Q: The target is acyl-CoA thioester hydrolase from Micrococcaceae: MHTVSLQMRWGDLDQYRHVNNVRYVQYLEDARVRLMHQPISDFAPDHPRGGDTLWDLIGPGKLAFIARQEIEYREATGYSTEPLEVRIGVSSLGASSFDYACEILSEGRLKVVAEVSVVLVDEGTGRPVRLPEALRDALAALSCPPVSLRRRRGAS

The starting nanobody, numbered sequentially, is: QVQLVESGGGVVQTGDSLMLSCTVSGHIFSVKVMGWFRQTPRKQREFVAAIYVSPDFEIYGNSVKGRFTVSRDNAKNMVYLRMNSLKPEDTAVYFCAVALSVDGSFKTEERYNYWGQGTQVTVSS

Modelled complex:
């Protein structure tokens, strides 16, 4: 997994001085934005296009949008001056989609786990498009097991 | 709807600094990314810089990296472009733009939903 550090703000807290549940969705998005725009060599040092970003591998005319999110809140998060740590890996690679496995930690304690499904689509048609091979190779460097979620029987 | 108005353009000398401002008004809570582009005669618009509303993350065009800084003031609903060490090559009309989504690359104009009218910057030798 790759780790992204995020600074929480006092305004992220609800009236009980805990991180508002909506803010966790924002933290997951923030971490994904960071991952998509940083050099690939930061998480895949041997990648032949390590100086490029994941957006460079996707190329123009494409969108990477969220098809599904599953979030489990393990422990309430109080304010801390220490950064939040968001751990991100790739738990699944499909033809036109992939899943992020995410963990949010505060002061070394696991607060949230999530699975986030991303679909690559053509901007003009809105149809799914195949992940380019260079992108698949970069995402494979982040390969990890899915996060452990409590699921209803028969769900997957 | 979002409205954008640029200001702060003008004529400056090589090596000078200048700060452009963009006032963002209307339905501002939808805004996810704020960007700056520039255009010279006979050329396509060139990406200059962008800032994400969250995270507070900035991206820069190669020709301005290290010289220009994008920033924002949430209280005033303003986005700024601070331009240092200006060169004649920086002479252009500068446009402010906003995007309502983080899905896609923001180094190209196609991702931006609303645009300002532009402000002229002229750098003399």
């Amino acid at each position: 997994m790759h780790t992204v550090s995020l600074q929480m703000r006092w305004g992220d807290l609800d009236q009980y001085r805990h991180v508002n549940n909506v803010r966790y969705v924002q933290y997951l998005e923030d971490a994904r934005v960071r991952l998509m725009h940083q050099p690939i060599s930061d998480f895949a040092p041997d990648h032949p296009r390590g100086g490029d970003t994941l957006w460079d591998l996707i190329g123009p005319g494409k969108l990477a949008f969220i098809a599904r999110q599953e979030i489990e809140y393990r422990e309430a998060t109080g304010y801390s001056t220490e950064p939040l740590e968001v751990r991100i890996g790739v738990s699944s690679l499909g033809a036109s989609s992939f899943d992020y496995a995410c963990e949010i930690l505060s002061e070394g304690r696991l607060k949230v786990v999530a699975e986030v499904s991303v679909v690559l689509v053509d901007e003009g048609t809105g149809r799914p498009v195949r992940l380019p091979e260079a992108l698949r190779d970069a995402l494979a460097a982040l390969s990890c097991p899915p996060v452990s979620l409590r699921r209803r029987r028969g769900a997957s | 709807q979002v409205q954008l108005v640029e200001s702060g353009g003008g004529v400056v000398q090589t090596g000078d600094s200048l700060m452009l401002s963009c006032t963002v008004s209307g339905h501002i809570f939808s805004v996810k990314v704020m960007g700056w582009f520039r255009q010279t005669p006979r050329k396509q618009r060139e990406f200059v810089a962008a800032i994400y509303v969250s995270p507070d993350f900035e991206i820069y065009g190669n020709s301005v990296k290290g010289r220009f800084t994008v920033s924002r003031d949430n209280a005033k609903n303003m986005v700024y472009l601070r331009m240092n060490s200006l060169k004649p090559e920086d002479t252009a009309v500068y446009f402010c733009a906003v995007a309502l989504s983080v899905d896609g690359s923001f180094k190209t104009e196609e991702r931006y939903n609303y645009w300002g009218q532009g402000t002229q910057v002229t750098v003399s030798s």

A: None of these binders has been made or tested, so all structures and outcomes are predictions.

Q: In the binder, Y52L replaces a tyrosine that touches target Val33 and hydrogen-bonds to His37. D103S replaces an aspartate grazing target Trp55 and Leu63 through Phe65. True or false: variant and starting design bind about equally?

A: True, as predicted, so the start remains the baseline. Leu52 keeps target Val33, and binder Phe106 picks up His37, perhaps compensating.

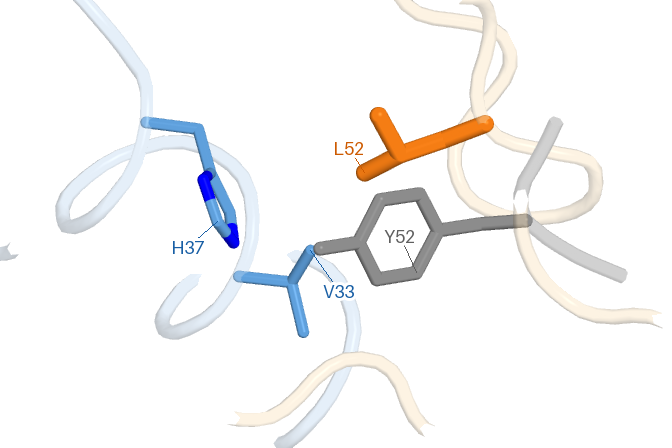
Y52L beside target Val33 and His37, with the old side chain gray, the new orange and target residues blue. These views use one predicted model apiece and draw its polar contacts as dashes; only those that persist from model to model count as bonds in the text.

Q: Would I59K with D103I weaken the hold? Binder Ile59 rests against target His37, while Asp103 skims the Ala64 strand.

A: Yes, severely in the prediction. No reliable pose emerges, so contacts cannot explain why.

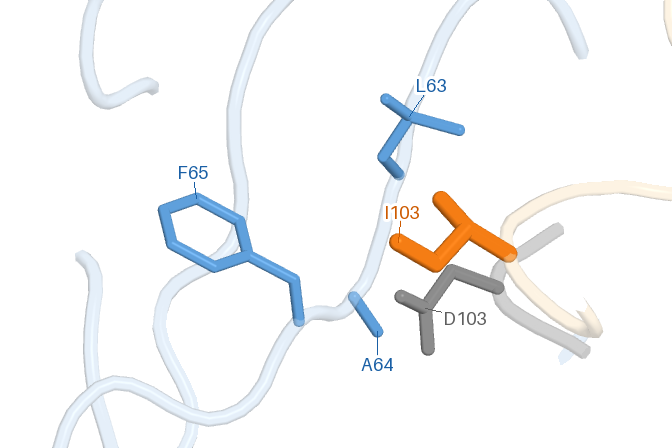
D103I, overlaid on the earlier pose, near target Leu63, Ala64 and Phe65.

Q: Which way does binding move when Y52L comes with S54N? Binder Ser54 touches target Gln26 and hydrogen-bonds to Asp30.

A: Predicted binding hardly moves. Leu52 meets target His37, while Asn54 makes only glancing contacts. New hydrogen bonds to target His37 and Asp56 may offset the losses.

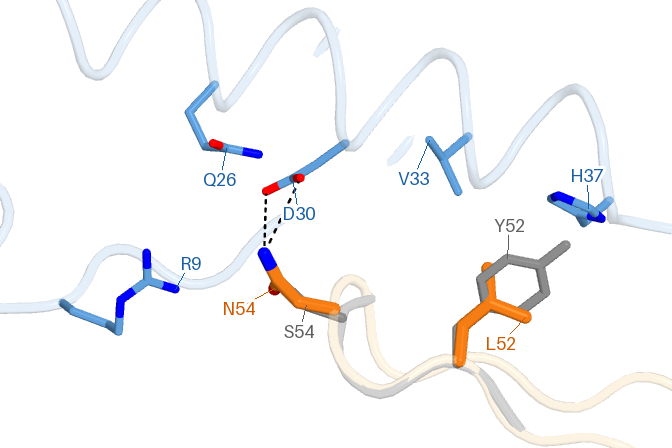
Y52L and S54N near target Arg9, Gln26, Asp30, Val33 and His37, with the old binder overlaid on the new pose.

Q: F57Y alters a ring lying against target His37, and E109A a residue without steady contact. Binding stays about equal: true or false?

A: False; the variant is predicted to bind better and becomes the baseline. Tyr57 also reaches target Arg34, and binder Asp103 forms a backbone-to-backbone hydrogen bond with target Ala64. Either change could be responsible.

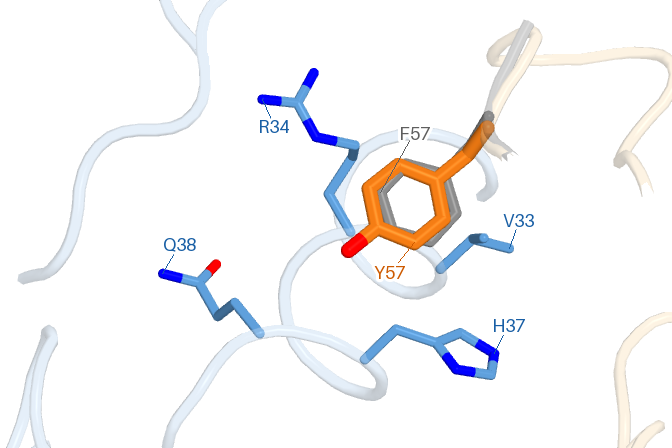
F57Y beside target Val33, Arg34, His37 and Gln38.

Q: Would Y52M with V102N compromise binding? Both old residues touch target Val33, with Tyr52 also on His37 and Val102 on Glu29.

A: Yes, predicted binding falls. Both replacements retain target Val33, but the Ala64 bond and binder Lys32's salt bridge to target Glu29 disappear. Polar asparagine may suit this partly greasy patch poorly.

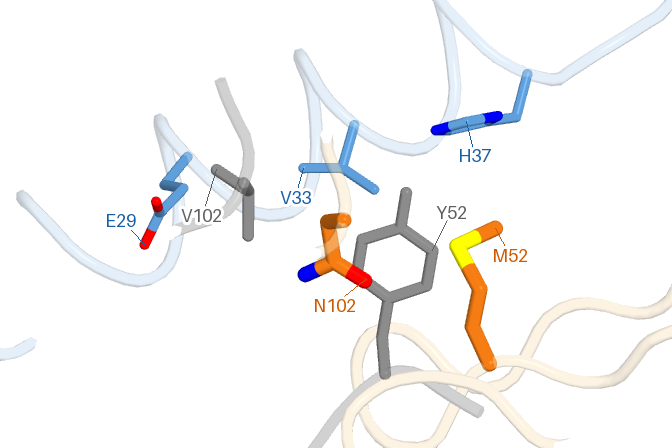
V102N and Y52M near target Glu29, Val33 and His37.

Q: What direction does binding take with V102Y and D103L? Binder Val102 sits against target Glu29 and Val33, and Asp103 now meets target Ala64 and Phe65.

A: Steeply downward in the prediction, with no dependable pose. Tyrosine may be too bulky against the target helix, though that is conjecture.

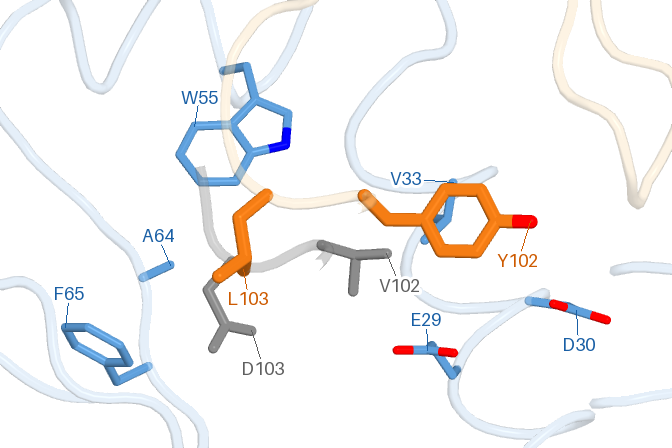
V102Y and D103L with target Glu29, Asp30, Val33, Trp55, Ala64 and Phe65.

Q: S54R replaces the serine bonded to target Asp30, and D103G removes the side chain beside target Phe65. Is it true that binding matches the baseline?

A: No, computed binding is far worse, and the pose is uncertain. Arginine might fit poorly, or glycine might make the loop too flexible.

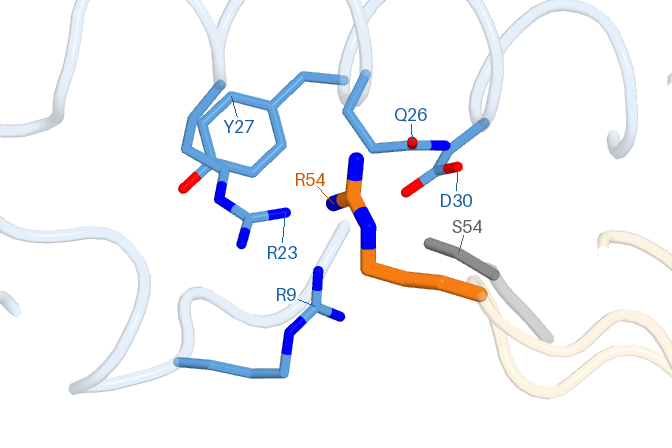
S54R, overlaid on the earlier pose, near target Arg9, Arg23, Gln26, Tyr27 and Asp30.

Q: Would G104D with S105T loosen the grip? Binder Gly104 brushes target Trp55, Lys62 and Leu63, and Ser105 leans on that tryptophan.

A: Yes, a large loss is predicted. There is no trustworthy pose to interpret, but added charge or branching may be awkward beside the target's hydrophobic Trp55 and Leu63.

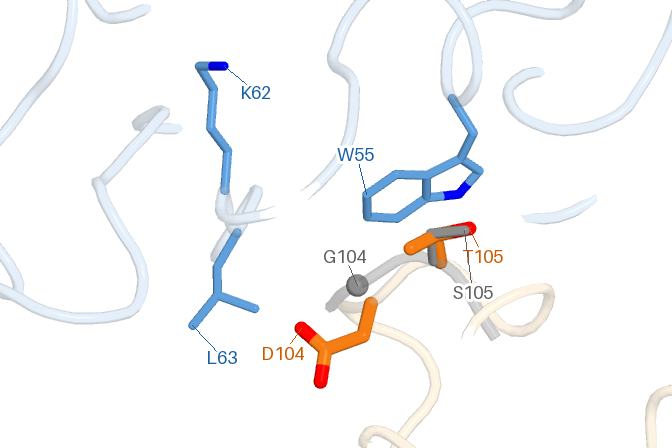
G104D and S105T beside target Trp55, Lys62 and Leu63.

Q: S54F and D103L replace the serine bonded to target Asp30 and the aspartate on target Ala64 and Phe65. Does binding rise or fall?

A: Neither, by prediction, so the baseline stays. Phe54 lies against target Arg9, Gln26 and Tyr27. Leu103 touches target Leu63 and Phe65 and keeps the Ala64 bond, which uses only backbone atoms. Leucine's acceptability here points to V102Y in the earlier loss.

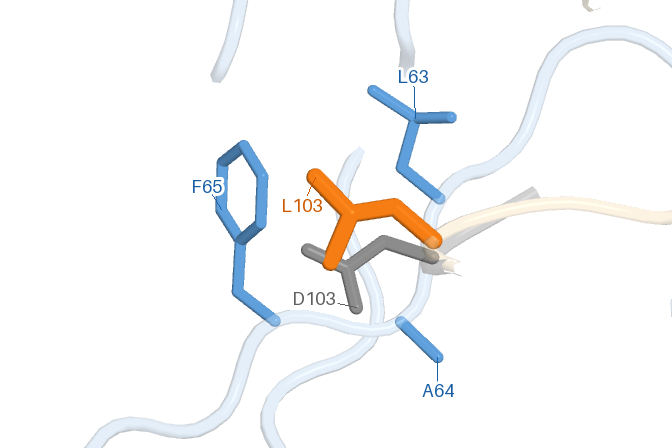
D103L beside target Leu63, Ala64 and Phe65.

Q: K32N and R111F remove salt bridges to target Glu29 and Glu123, respectively. True or false: binding is about unchanged?

A: True in the prediction, though neither new residue makes steady contact. Exposed salt bridges often contribute little because water competes for the charges. Binder Tyr52 also shifts its hydrogen bond from target His37 to Glu29, possibly compensating.

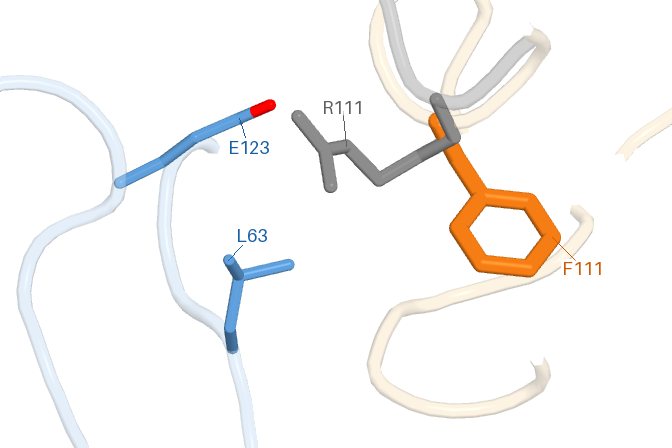
R111F with target Leu63 and Glu123.

Q: Would Y52N with E110N weaken binding? Binder Tyr52 contacts target Val33 and His37, while Glu110 scarcely reaches target Glu123.

A: Yes, modelled binding drops sharply. Asn52 merely grazes target Asp30, Asn110 has no steady partner, and binder Ser54 loses its bond to Asp30. Since leucine is tolerated, position 52 probably needs hydrophobic bulk, although E110N may contribute.

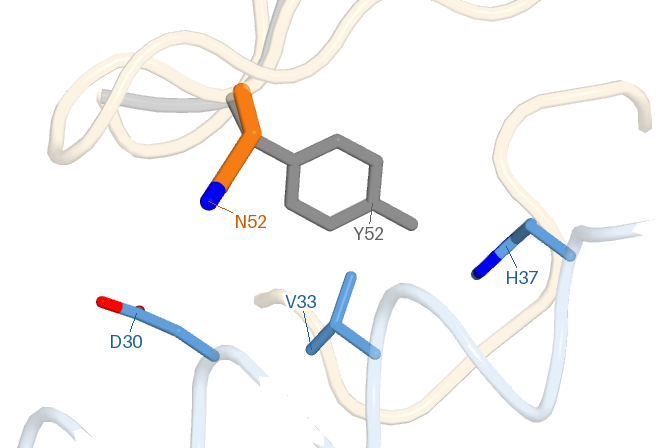
Y52N near target Asp30, Val33 and His37.

Q: Where does binding go with P55A and G104N? Binder Pro55 nestles against target Asp30, Val33 and Arg34, and Gly104 skims target Trp55, Lys62 and Leu63.

A: Strongly upward in the prediction, making this the baseline. Ala55 only brushes target Asp30, while Asn104 settles against target Trp55 and Leu63. Binder Tyr52 leaves target His37 and hydrogen-bonds to Gln26, Glu29 and Asp30. Removing the rigid proline may let the loop reseat on the helix.

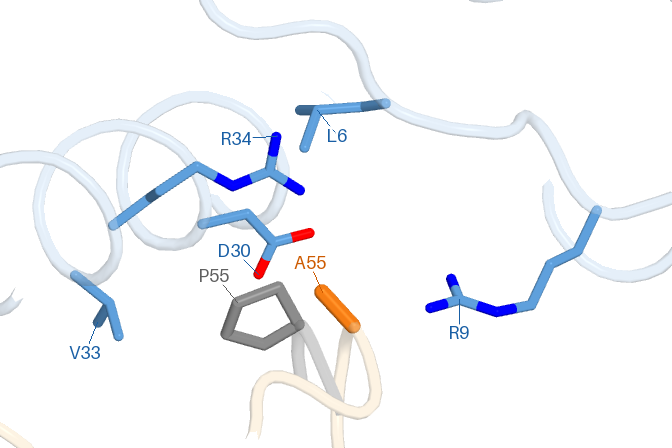
P55A with target Leu6, Arg9, Asp30, Val33 and Arg34.

Q: I59Q changes the isoleucine on target His37, and R111K the arginine paired with target Glu123. Variant and baseline bind alike: true or false?

A: False; predicted binding is far worse. Gln59 still touches target His37 and bonds to its backbone, and Lys111 keeps the salt bridge, but the bond to target Ala64 goes. Both variants with a polar residue at 59 fare badly, suggesting a hydrophobic preference, though neither isolates it.

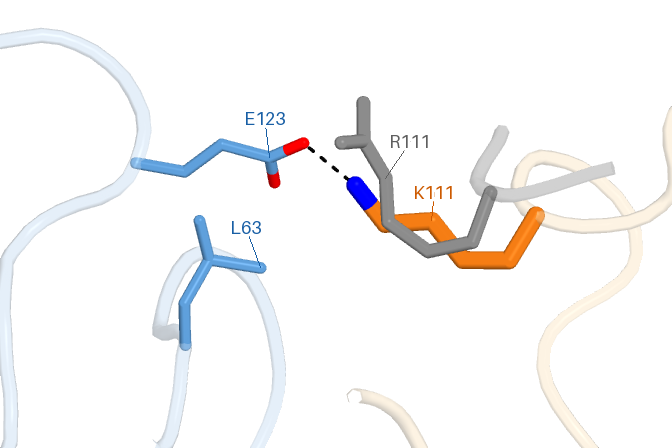
R111K beside target Leu63 and Glu123.

Q: Would A55S with Y57F compromise the hold? Binder Ala55 grazes target Asp30, and Tyr57 lies against target Arg34 and His37.

A: Unlikely; the predicted hold is similar, and the baseline stays. Ser55 lightly touches target Arg9 and Asp30. Phe57 keeps both of the tyrosine's contacts, suggesting the ring matters more than the hydroxyl.

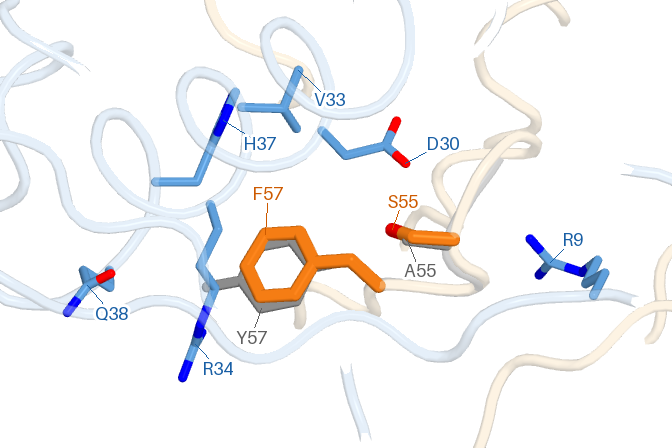
Y57F and A55S near target Arg9, Asp30, Val33, Arg34, His37 and Gln38.

Q: M34V alters a binder residue without steady target contact, and N104G removes the asparagine on target Trp55 and Leu63. Which way does binding shift?

A: Upward, as computed, giving a new baseline. Val34 makes no steady contact and Gly104 only light ones, but binder Lys107 gains a salt bridge to target Asp56. Val34 may act indirectly on loop positioning. Asn104 appears dispensable, which suggests P55A drives the earlier gain.

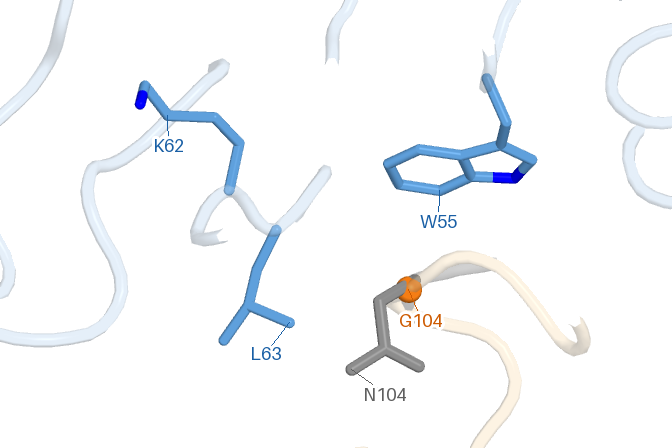
N104G beside target Trp55, Lys62 and Leu63.

Q: K107F and R111W replace the residues paired with target Asp56 and Glu123. Is it true that binding stays level?

A: No, it is predicted to worsen. Phe107 meets target His37, Thr53 and Trp55, and Trp111 touches target Leu63. These contacts apparently fail to repay the two lost salt bridges, even with a new one between the binder's own Asp56 and target Arg9.

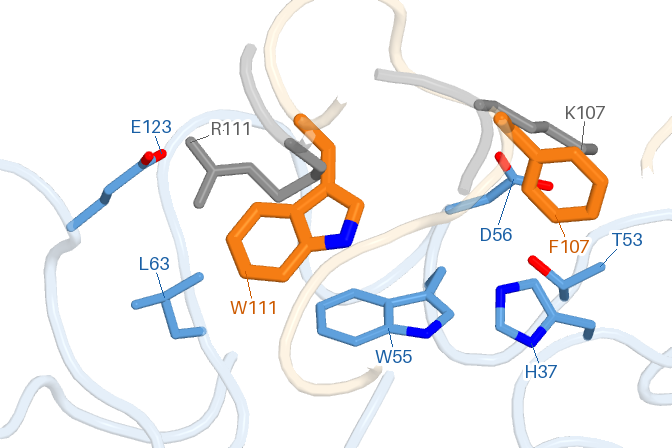
K107F and R111W with target His37, Thr53, Trp55, Asp56, Leu63 and Glu123.

Q: Which design is best overall?

A: The one carrying M34V, P55A, F57Y and E109A, predicted to bind far better than the start: QVQLVESGGGVVQTGDSLMLSCTVSGHIFSVKVVGWFRQTPRKQREFVAAIYVSADYEIYGNSVKGRFTVSRDNAKNMVYLRMNSLKPEDTAVYFCAVALSVDGSFKTAERYNYWGQGTQVTVSS

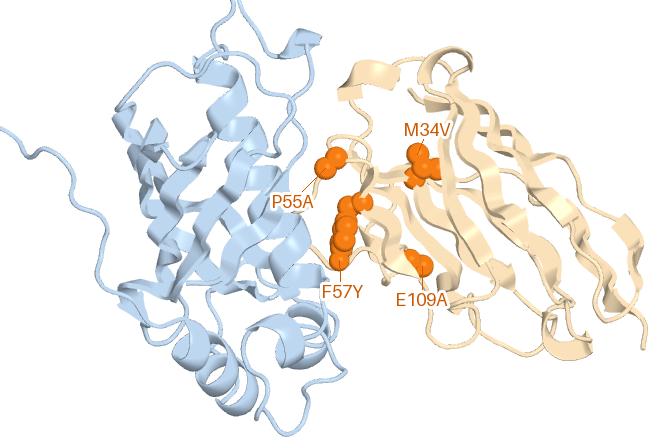
The final complex, with the target pale blue, the binder pale orange and side chains differing from the start as orange spheres.

Q: What does this target want from a binder?

A: Along the target helix from Gln26 to His37, the predictions favor a binder with a bulky residue at 52, such as a hydrogen-bonding tyrosine. They also favor a small residue at 55, an aromatic ring at 57, and hydrophobic Ile59 and Val102.

At the target strand, they favor a backbone bond from binder position 103 to Ala64, which aspartate or leucine can supply. Binder Gly104 and Ser105 suit target Trp55. Binder Lys107 and Arg111 complement target Asp56 and Glu123, although not every salt bridge appears essential.

The predictions argue against polar replacements at binder position 59, asparagine at 52, tyrosine or asparagine at 102, and the pairs S54R with D103G, G104D with S105T, and K107F with R111W. Because the changes come in pairs, each single-position preference remains an inference.